The target was ribonuclease P protein component 1 from Thermococcus sibiricus.

Target sequence: MWRNSQKWKNRASRRPQRKGEALIDKLWIFRGLDRGRMTKKTLLMHELIGLKVKVVKSSHPGLIGIEGYVIDETKNTLTILGTKVWAIPKIVAEFEFEVGDKKIRIKGEELVGRPEMRLKKR

Starting minibinder: SAARRRRLILAFKNAFLFAKDKTGPKMSDEDARSVLRIARRTLHKYMSKEEAEEALEIVKDFMEEELQ

The predicted pose of the binder on its target:
């Protein structure tokens, strides 16, 4: 059984308490973003893994409202972990990313490709 | 790749906190195992077996602390 009730009921944890570091770790993903400066261009320049996201529009109505954190990204898909796992084709959805106090909407078709490809507009 | 490993660890920690908040205090053992199962699969996709298992232990330890 993965949850050993004696193990986590026992105050003698082998690891230091670092829960605050997990929340601070969110800031480590986009260090400059914790100063409130966030744009669509900045998001297009970076890998999306770790960002909080919500599907706000989709050609597939059942996908609307899915929210959680990006845990995987391919050229054509975003994988979101919320209450369950969703693998969503970028082109079928519009996403709202939350970074700090900002919410930025991006059509998934603009996210197709890797960050270096998305930035290169030719 | 060390940056991606760090991002994945953070993503799973934050995703777990989000899921716990949505499920509330009654998050089941099965829900937690599902998160770990997904984390293991994803981490092995992006790094060596040894690195993935080390990262998974970090995620697992975090989740155990949060479920106290």

All structures and binding outcomes described here were computed predictions, not measurements.

The first candidate put R33W+Y46K+E65Y into the binder and probably ranked lower than the starting design, which remained the reference, meaning the best design so far. Binder Trp33 gained contacts with target Trp2, Gln6 and Trp8, and binder Tyr65 hydrogen-bonded to target Glu21. Binder position 46, however, traded a hydrogen bond to target Asp72 for a salt bridge to target Glu47, placing its positive charge near target Arg114. With three substitutions and a shifted pose, the cause remained uncertain.

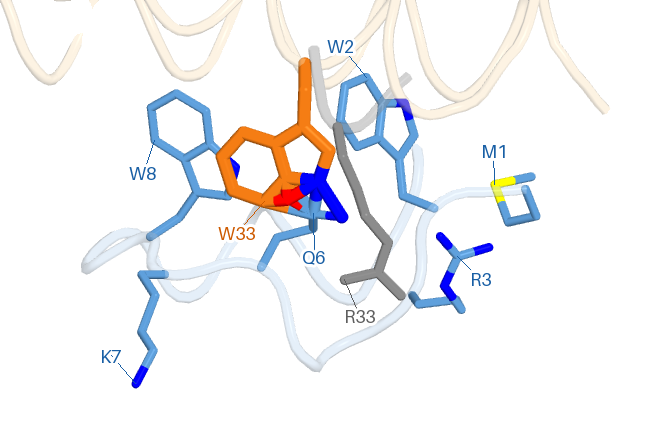
R33W is shown with the old side chain in gray, the new one in orange, and target residues, including Trp2, Gln6 and Trp8, in blue. Each close-up shows one of several predicted models, with close polar atoms joined by dashes; the text follows the consensus of the predictions, so the two can differ.

R33E+I58W was predicted to be harmless, but no improvement. Binder position 33 had no lasting partner as either arginine or glutamate, which may explain why reversing its charge was tolerated. The binder's new Trp58 reached target Trp8, a contact the isoleucine had lacked, without evident benefit.

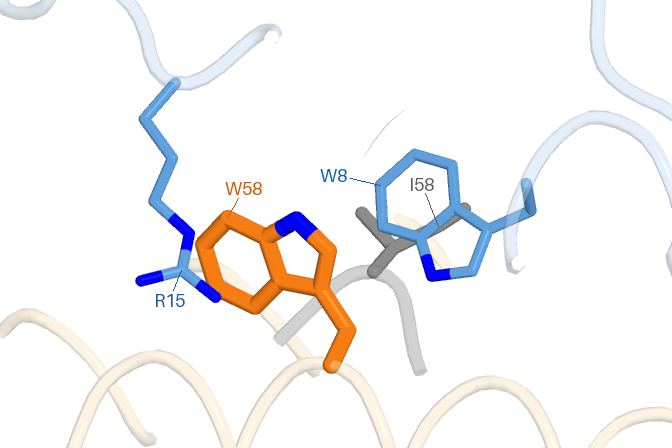
I58W is shown with target Trp8 and Arg15.

D29K+R33K+E64D ranked about level with the reference. Binder Asp29 had formed a salt bridge with target Arg3, while binder Glu64 had paired with target Lys7 and rested against target Trp2. None of the replacements held on to the target, suggesting that these links to its N-terminal segment were dispensable.

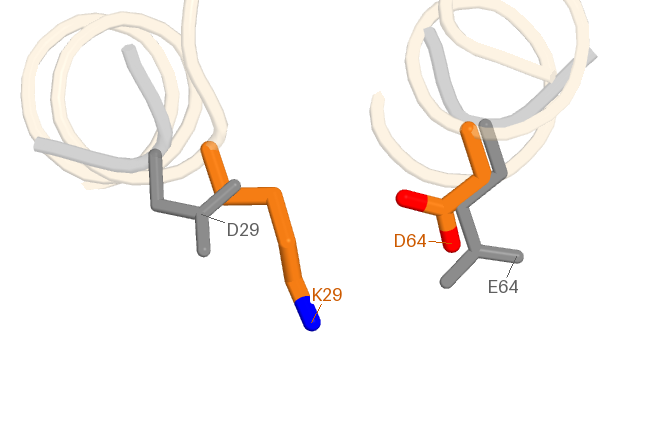
E64D and D29K are shown with the old binder overlaid on the new pose.

With A32T+L67A, predicted binding was essentially unchanged. Binder Ala32 and Leu67 had both leaned on target Trp2, and neither replacement did. The pose adjusted and the binder's first helix picked up target Leu27 and Phe30, so either those contacts compensated or the lost ones had mattered little.

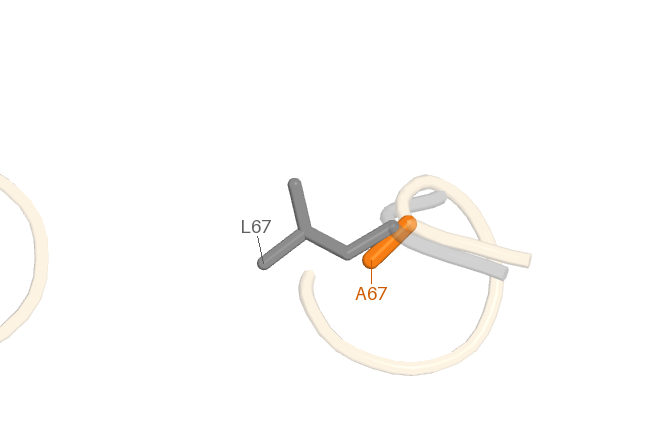
L67A is shown with the old binder overlaid on the new pose.

L10S+I38T outperformed the starting design in silico and became the reference. Binder Leu10 had lain against target Asp25, whereas the small serine made no persistent contact. Binder Thr38 kept the isoleucine's contact with target Val85 but gave up target Ile71. Removing a greasy side chain from beside a carboxylate, which prefers water or polar partners, may have helped, although neither substitution was tested alone.

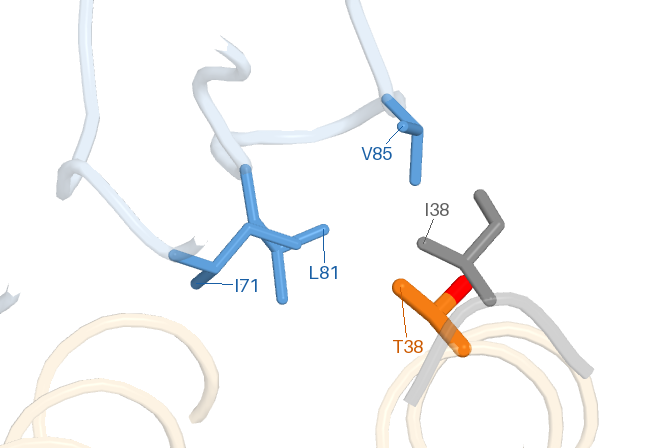
I38T is shown with target Ile71, Leu81 and Val85.

N14Y+A15W+K60I was predicted to destabilize the complex severely. Binder Asn14 and Ala15 had both sat against target Tyr69, with the alanine also touching target Leu81, while binder Lys60 had no regular partner. The candidate could not be placed reliably, so its contacts were unknown. A plausible reading is that two large aromatic rings could not fit where the first helix approached the target's strands.

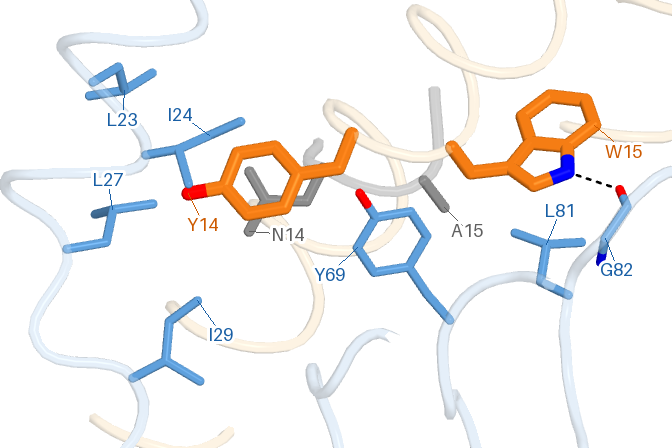
N14Y and A15W are shown with target residues including Tyr69, Leu81 and Gly82.

The candidate carrying T38R+K45Y+E65N ranked lower. Binder position 38 left target Val85 for target Ile71, Asp72 and Thr79, forming a salt bridge with the aspartate. Binder position 45 lost its own bridge to that aspartate and instead hydrogen-bonded to target Arg114 and Glu116; binder position 65 stayed unengaged. These plausible new bonds belonged to a different pose, so they could not simply be counted as additions to the old interface.

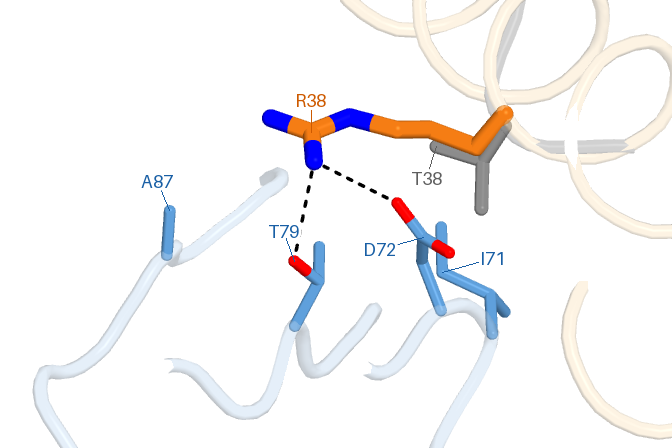
T38R is shown with target Ile71, Asp72 and Thr79, with the old binder overlaid on the new pose.

K20L+E66Y made no appreciable difference in silico. Both new side chains settled against target Gln17, where the originals had made little or no target contact. Elsewhere, binder Lys22 lost its salt bridge to target Glu67 as the pose moved, so gains and losses may have cancelled.

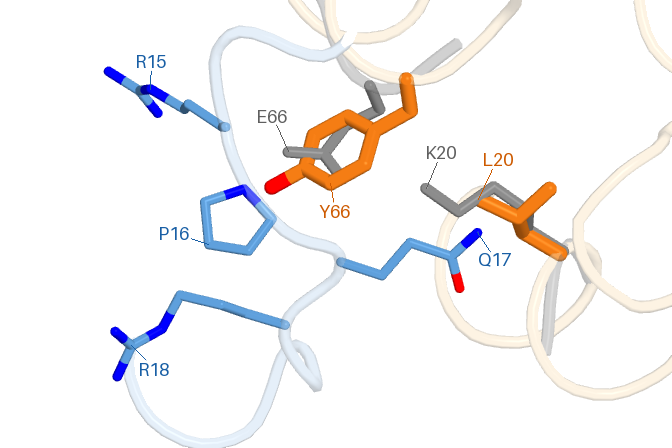
E66Y and K20L are shown with target Arg15 through Arg18, with the old binder overlaid on the new pose.

L8I+S10R+D29R was predicted to bind worse. Binder Ile8 retained the leucine's contact with target Ile49, binder Arg10 gained a salt bridge to target Asp25, and binder position 29 remained free. Meanwhile, binder Phe12, Lys22 and Thr38 came away from target Leu81, Thr83 and Val85, respectively. The new charge pair may have been poor compensation for that packing.

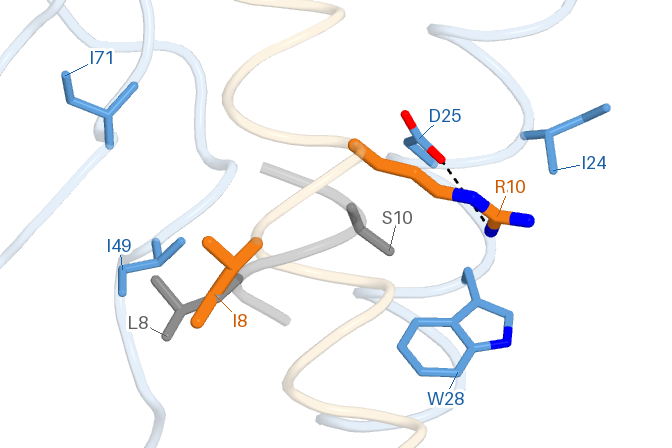
S10R and L8I are shown with target residues including Asp25, Ile49 and Ile71.

R7K+D29E+K45T underperformed the reference in silico. Binder Arg7 had formed a salt bridge with target Glu47, but the lysine lay against target Ile29 and Phe30 in a different pose. Binder Thr45 lost the bridge to target Asp72, and binder position 29 again had no partner. Giving up two charge pairs together was a likely cost.

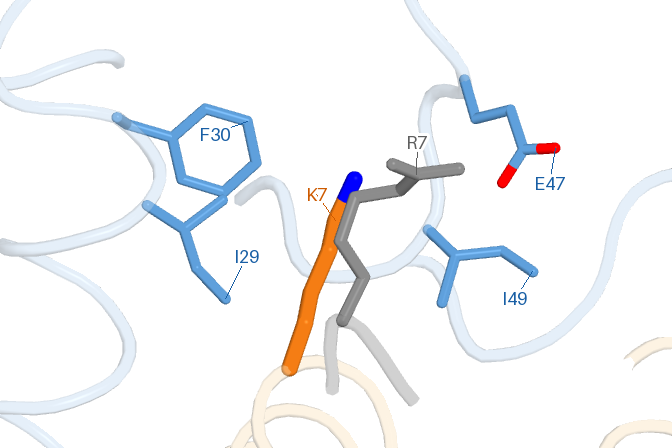
R7K is shown with target Ile29, Phe30, Glu47 and Ile49.

N14W+K20Y was predicted to be very harmful. Binder Trp14 kept the asparagine's contact with target Tyr69 and added target Arg18, Glu21, Ala22 and Asp25, hydrogen-bonding to the last. Binder Tyr20 also gained a contact with target Arg18. These additions did not explain the decline, though both candidates with a large aromatic at binder position 14 had now fared badly.

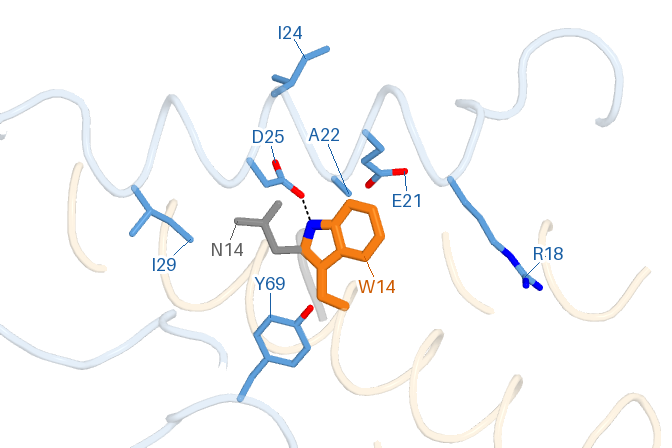
N14W is shown with target residues including Arg18, Glu21, Asp25 and Tyr69.

S34N+T42I was predicted to stabilize the complex greatly, and both substitutions were carried into the new reference. Binder Thr42 had only grazed target Ile71, whereas isoleucine packed against both that residue and target Asp72. Isoleucine keeps threonine's branched shape but is larger and has no hydroxyl, which suits a hydrophobic partner on a strand. Binder position 34 had no stable contact before or after, making T42I the likelier contributor, although it was never isolated.

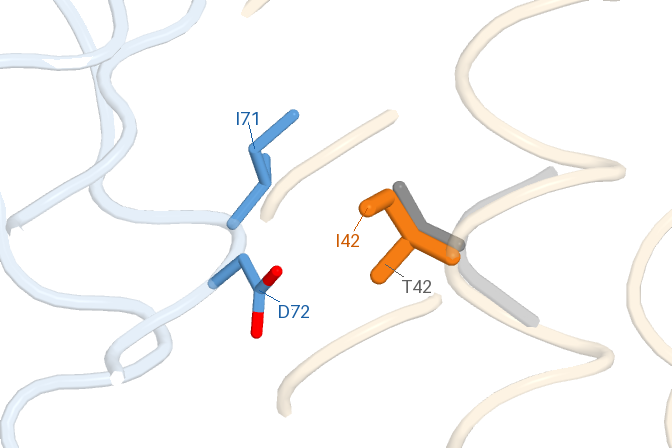
T42I is shown with target Ile71 and Asp72.

T23L+K49D+E51A ranked slightly higher and took over as the reference. Binder Leu23 rested against target Thr83, which the shorter threonine had scarcely reached. Binder positions 49 and 51, in the third helix, had no consistent target contact in either form. Extra packing could account for the small gain, but so could the altered charges.

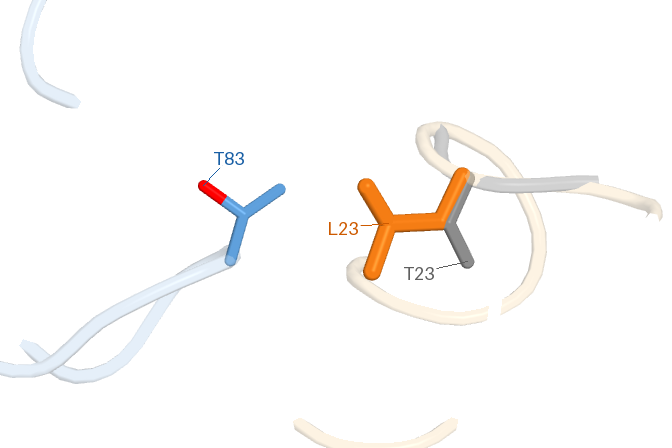
T23L is shown with target Thr83, with the old binder overlaid on the new pose.

For Y46R+E66W, the prediction was worse binding. Binder Tyr46 had touched target Ile49 and Asp72 and hydrogen-bonded to the latter. Arginine made a salt bridge to that aspartate and a hydrogen bond to the backbone of target Glu73, but lost the hydrophobic contact and approached the like charge of target Arg114. Binder Trp66 newly touched target Lys19, and either substitution could have been responsible.

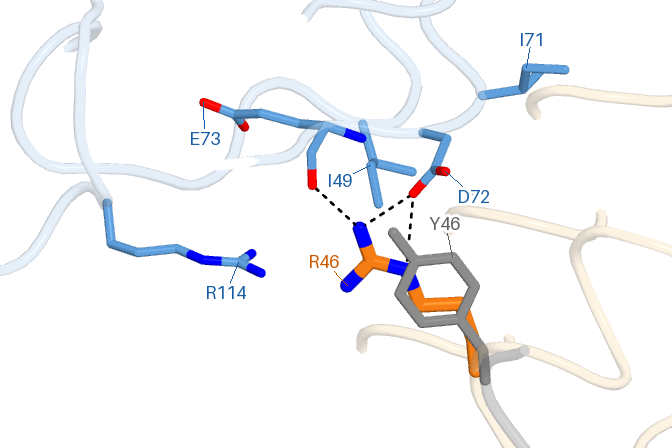
Y46R is shown with target residues including Ile49, Asp72, Glu73 and Arg114.

R7L+E66T came out about even in silico. Binder position 7 exchanged its salt bridge to target Glu47 for packing against target Trp28, while binder Thr66 gained a backbone hydrogen bond with target Arg11 and a contact with target Pro16. The arginine's bridge therefore looked replaceable, at least when other contacts formed.

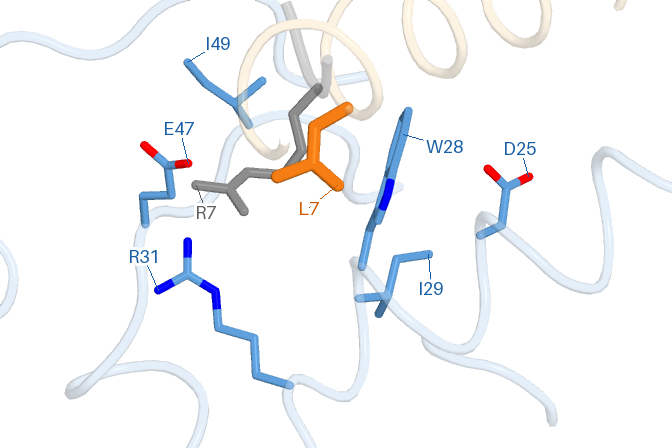
R7L is shown with target residues including Trp28, Glu47 and Ile49.

A15I+I42H ranked far below the reference. Binder Ala15 had fitted against target Tyr69 and Leu81, and binder Ile42 against target Ile71 and Asp72. No trustworthy arrangement emerged for the candidate. Crowding at binder position 15 would agree with the earlier tryptophan result, but putting a polar histidine beside target Ile71 could also have contributed.

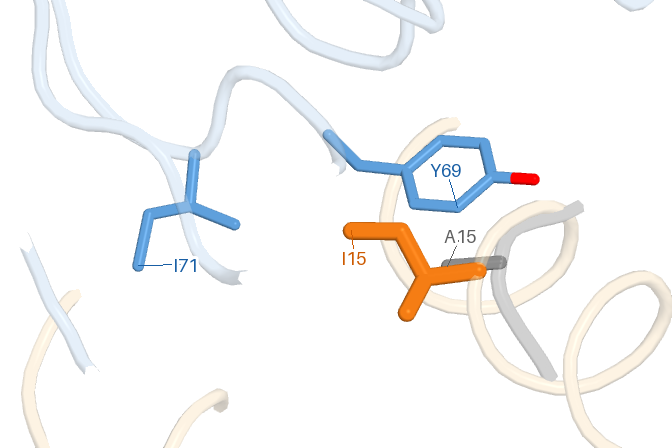
A15I is shown with target Tyr69 and Ile71, with the old binder overlaid on the new pose.

R41F+Y46K was predicted to be neither helpful nor harmful, and was not kept. Binder Arg41 had only brushed target Val85, and phenylalanine found no lasting partner. Binder Lys46 replaced the tyrosine's packing and hydrogen bond with a salt bridge to target Asp72, again near target Arg114. A positive charge here was thus not always costly, which cautions against blaming it alone for the earlier declines.

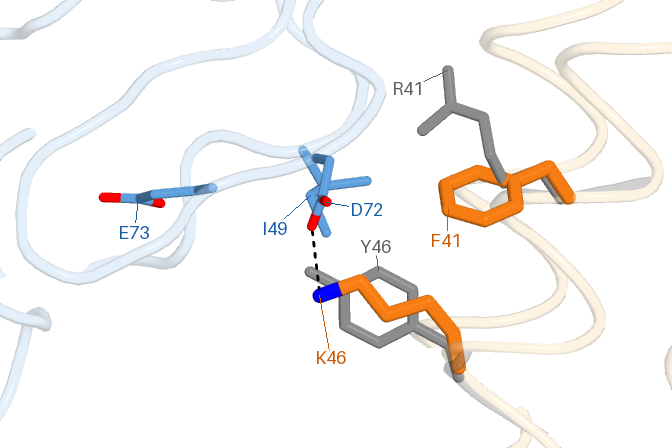
Y46K and R41F are shown with target Ile49, Asp72 and Glu73, with the old binder overlaid on the new pose.

The best design overall carried L10S+T23L+S34N+I38T+T42I+K49D+E51A. It was predicted to bind far better than the start, and its interface was modelled with confidence.

Final sequence: SAARRRRLISAFKNAFLFAKDKLGPKMSDEDARNVLRTARRILHKYMSDEAAEEALEIVKDFMEEELQ

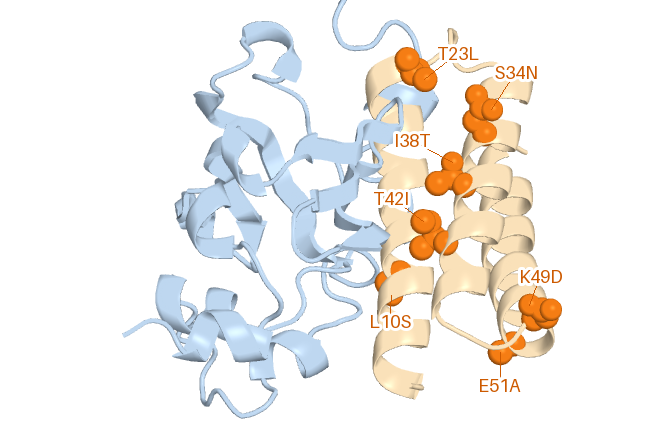
The whole final complex is shown with the target in pale blue, the binder in pale orange, and side chains that differ from the start as orange spheres.

Taken together, the predictions favored a binder whose first two helices covered target Ile49 and the strand residues Tyr69, Ile71, Leu81 and Val85 with closely fitting, mostly hydrophobic side chains. Binder Leu8, Phe12 and Ile42 gathered around target Ile71, and binder Thr38 met target Val85. Beside target Tyr69, the preference appeared to be for compact residues, as with binder Asn14 and Ala15. Binder Phe18 and Leu23 extended the packing, the former to target Lys52, Glu67, Gly68 and Gly82 and the latter to target Thr83.

Around this patch, the favored design met acidic residues with positive charges: binder Arg4 and Arg7 at target Glu47, binder Lys22 at target Glu67, and binder Lys45 at target Asp72. Both candidates that replaced that last lysine ranked lower. Binder Tyr46 supplied both packing and a hydrogen bond to target Asp72, though lysine was tolerated there in one setting.

Because substitutions always came in groups, these preferences remain inferences. The predictions argued against bulk at binder positions 14 and 15, and leaned toward small polar residues at positions 10 and 38 and a hydrophobic one at 42. They gave little reason to chase contacts with the target's N-terminal region, especially at the expense of packing against its strands.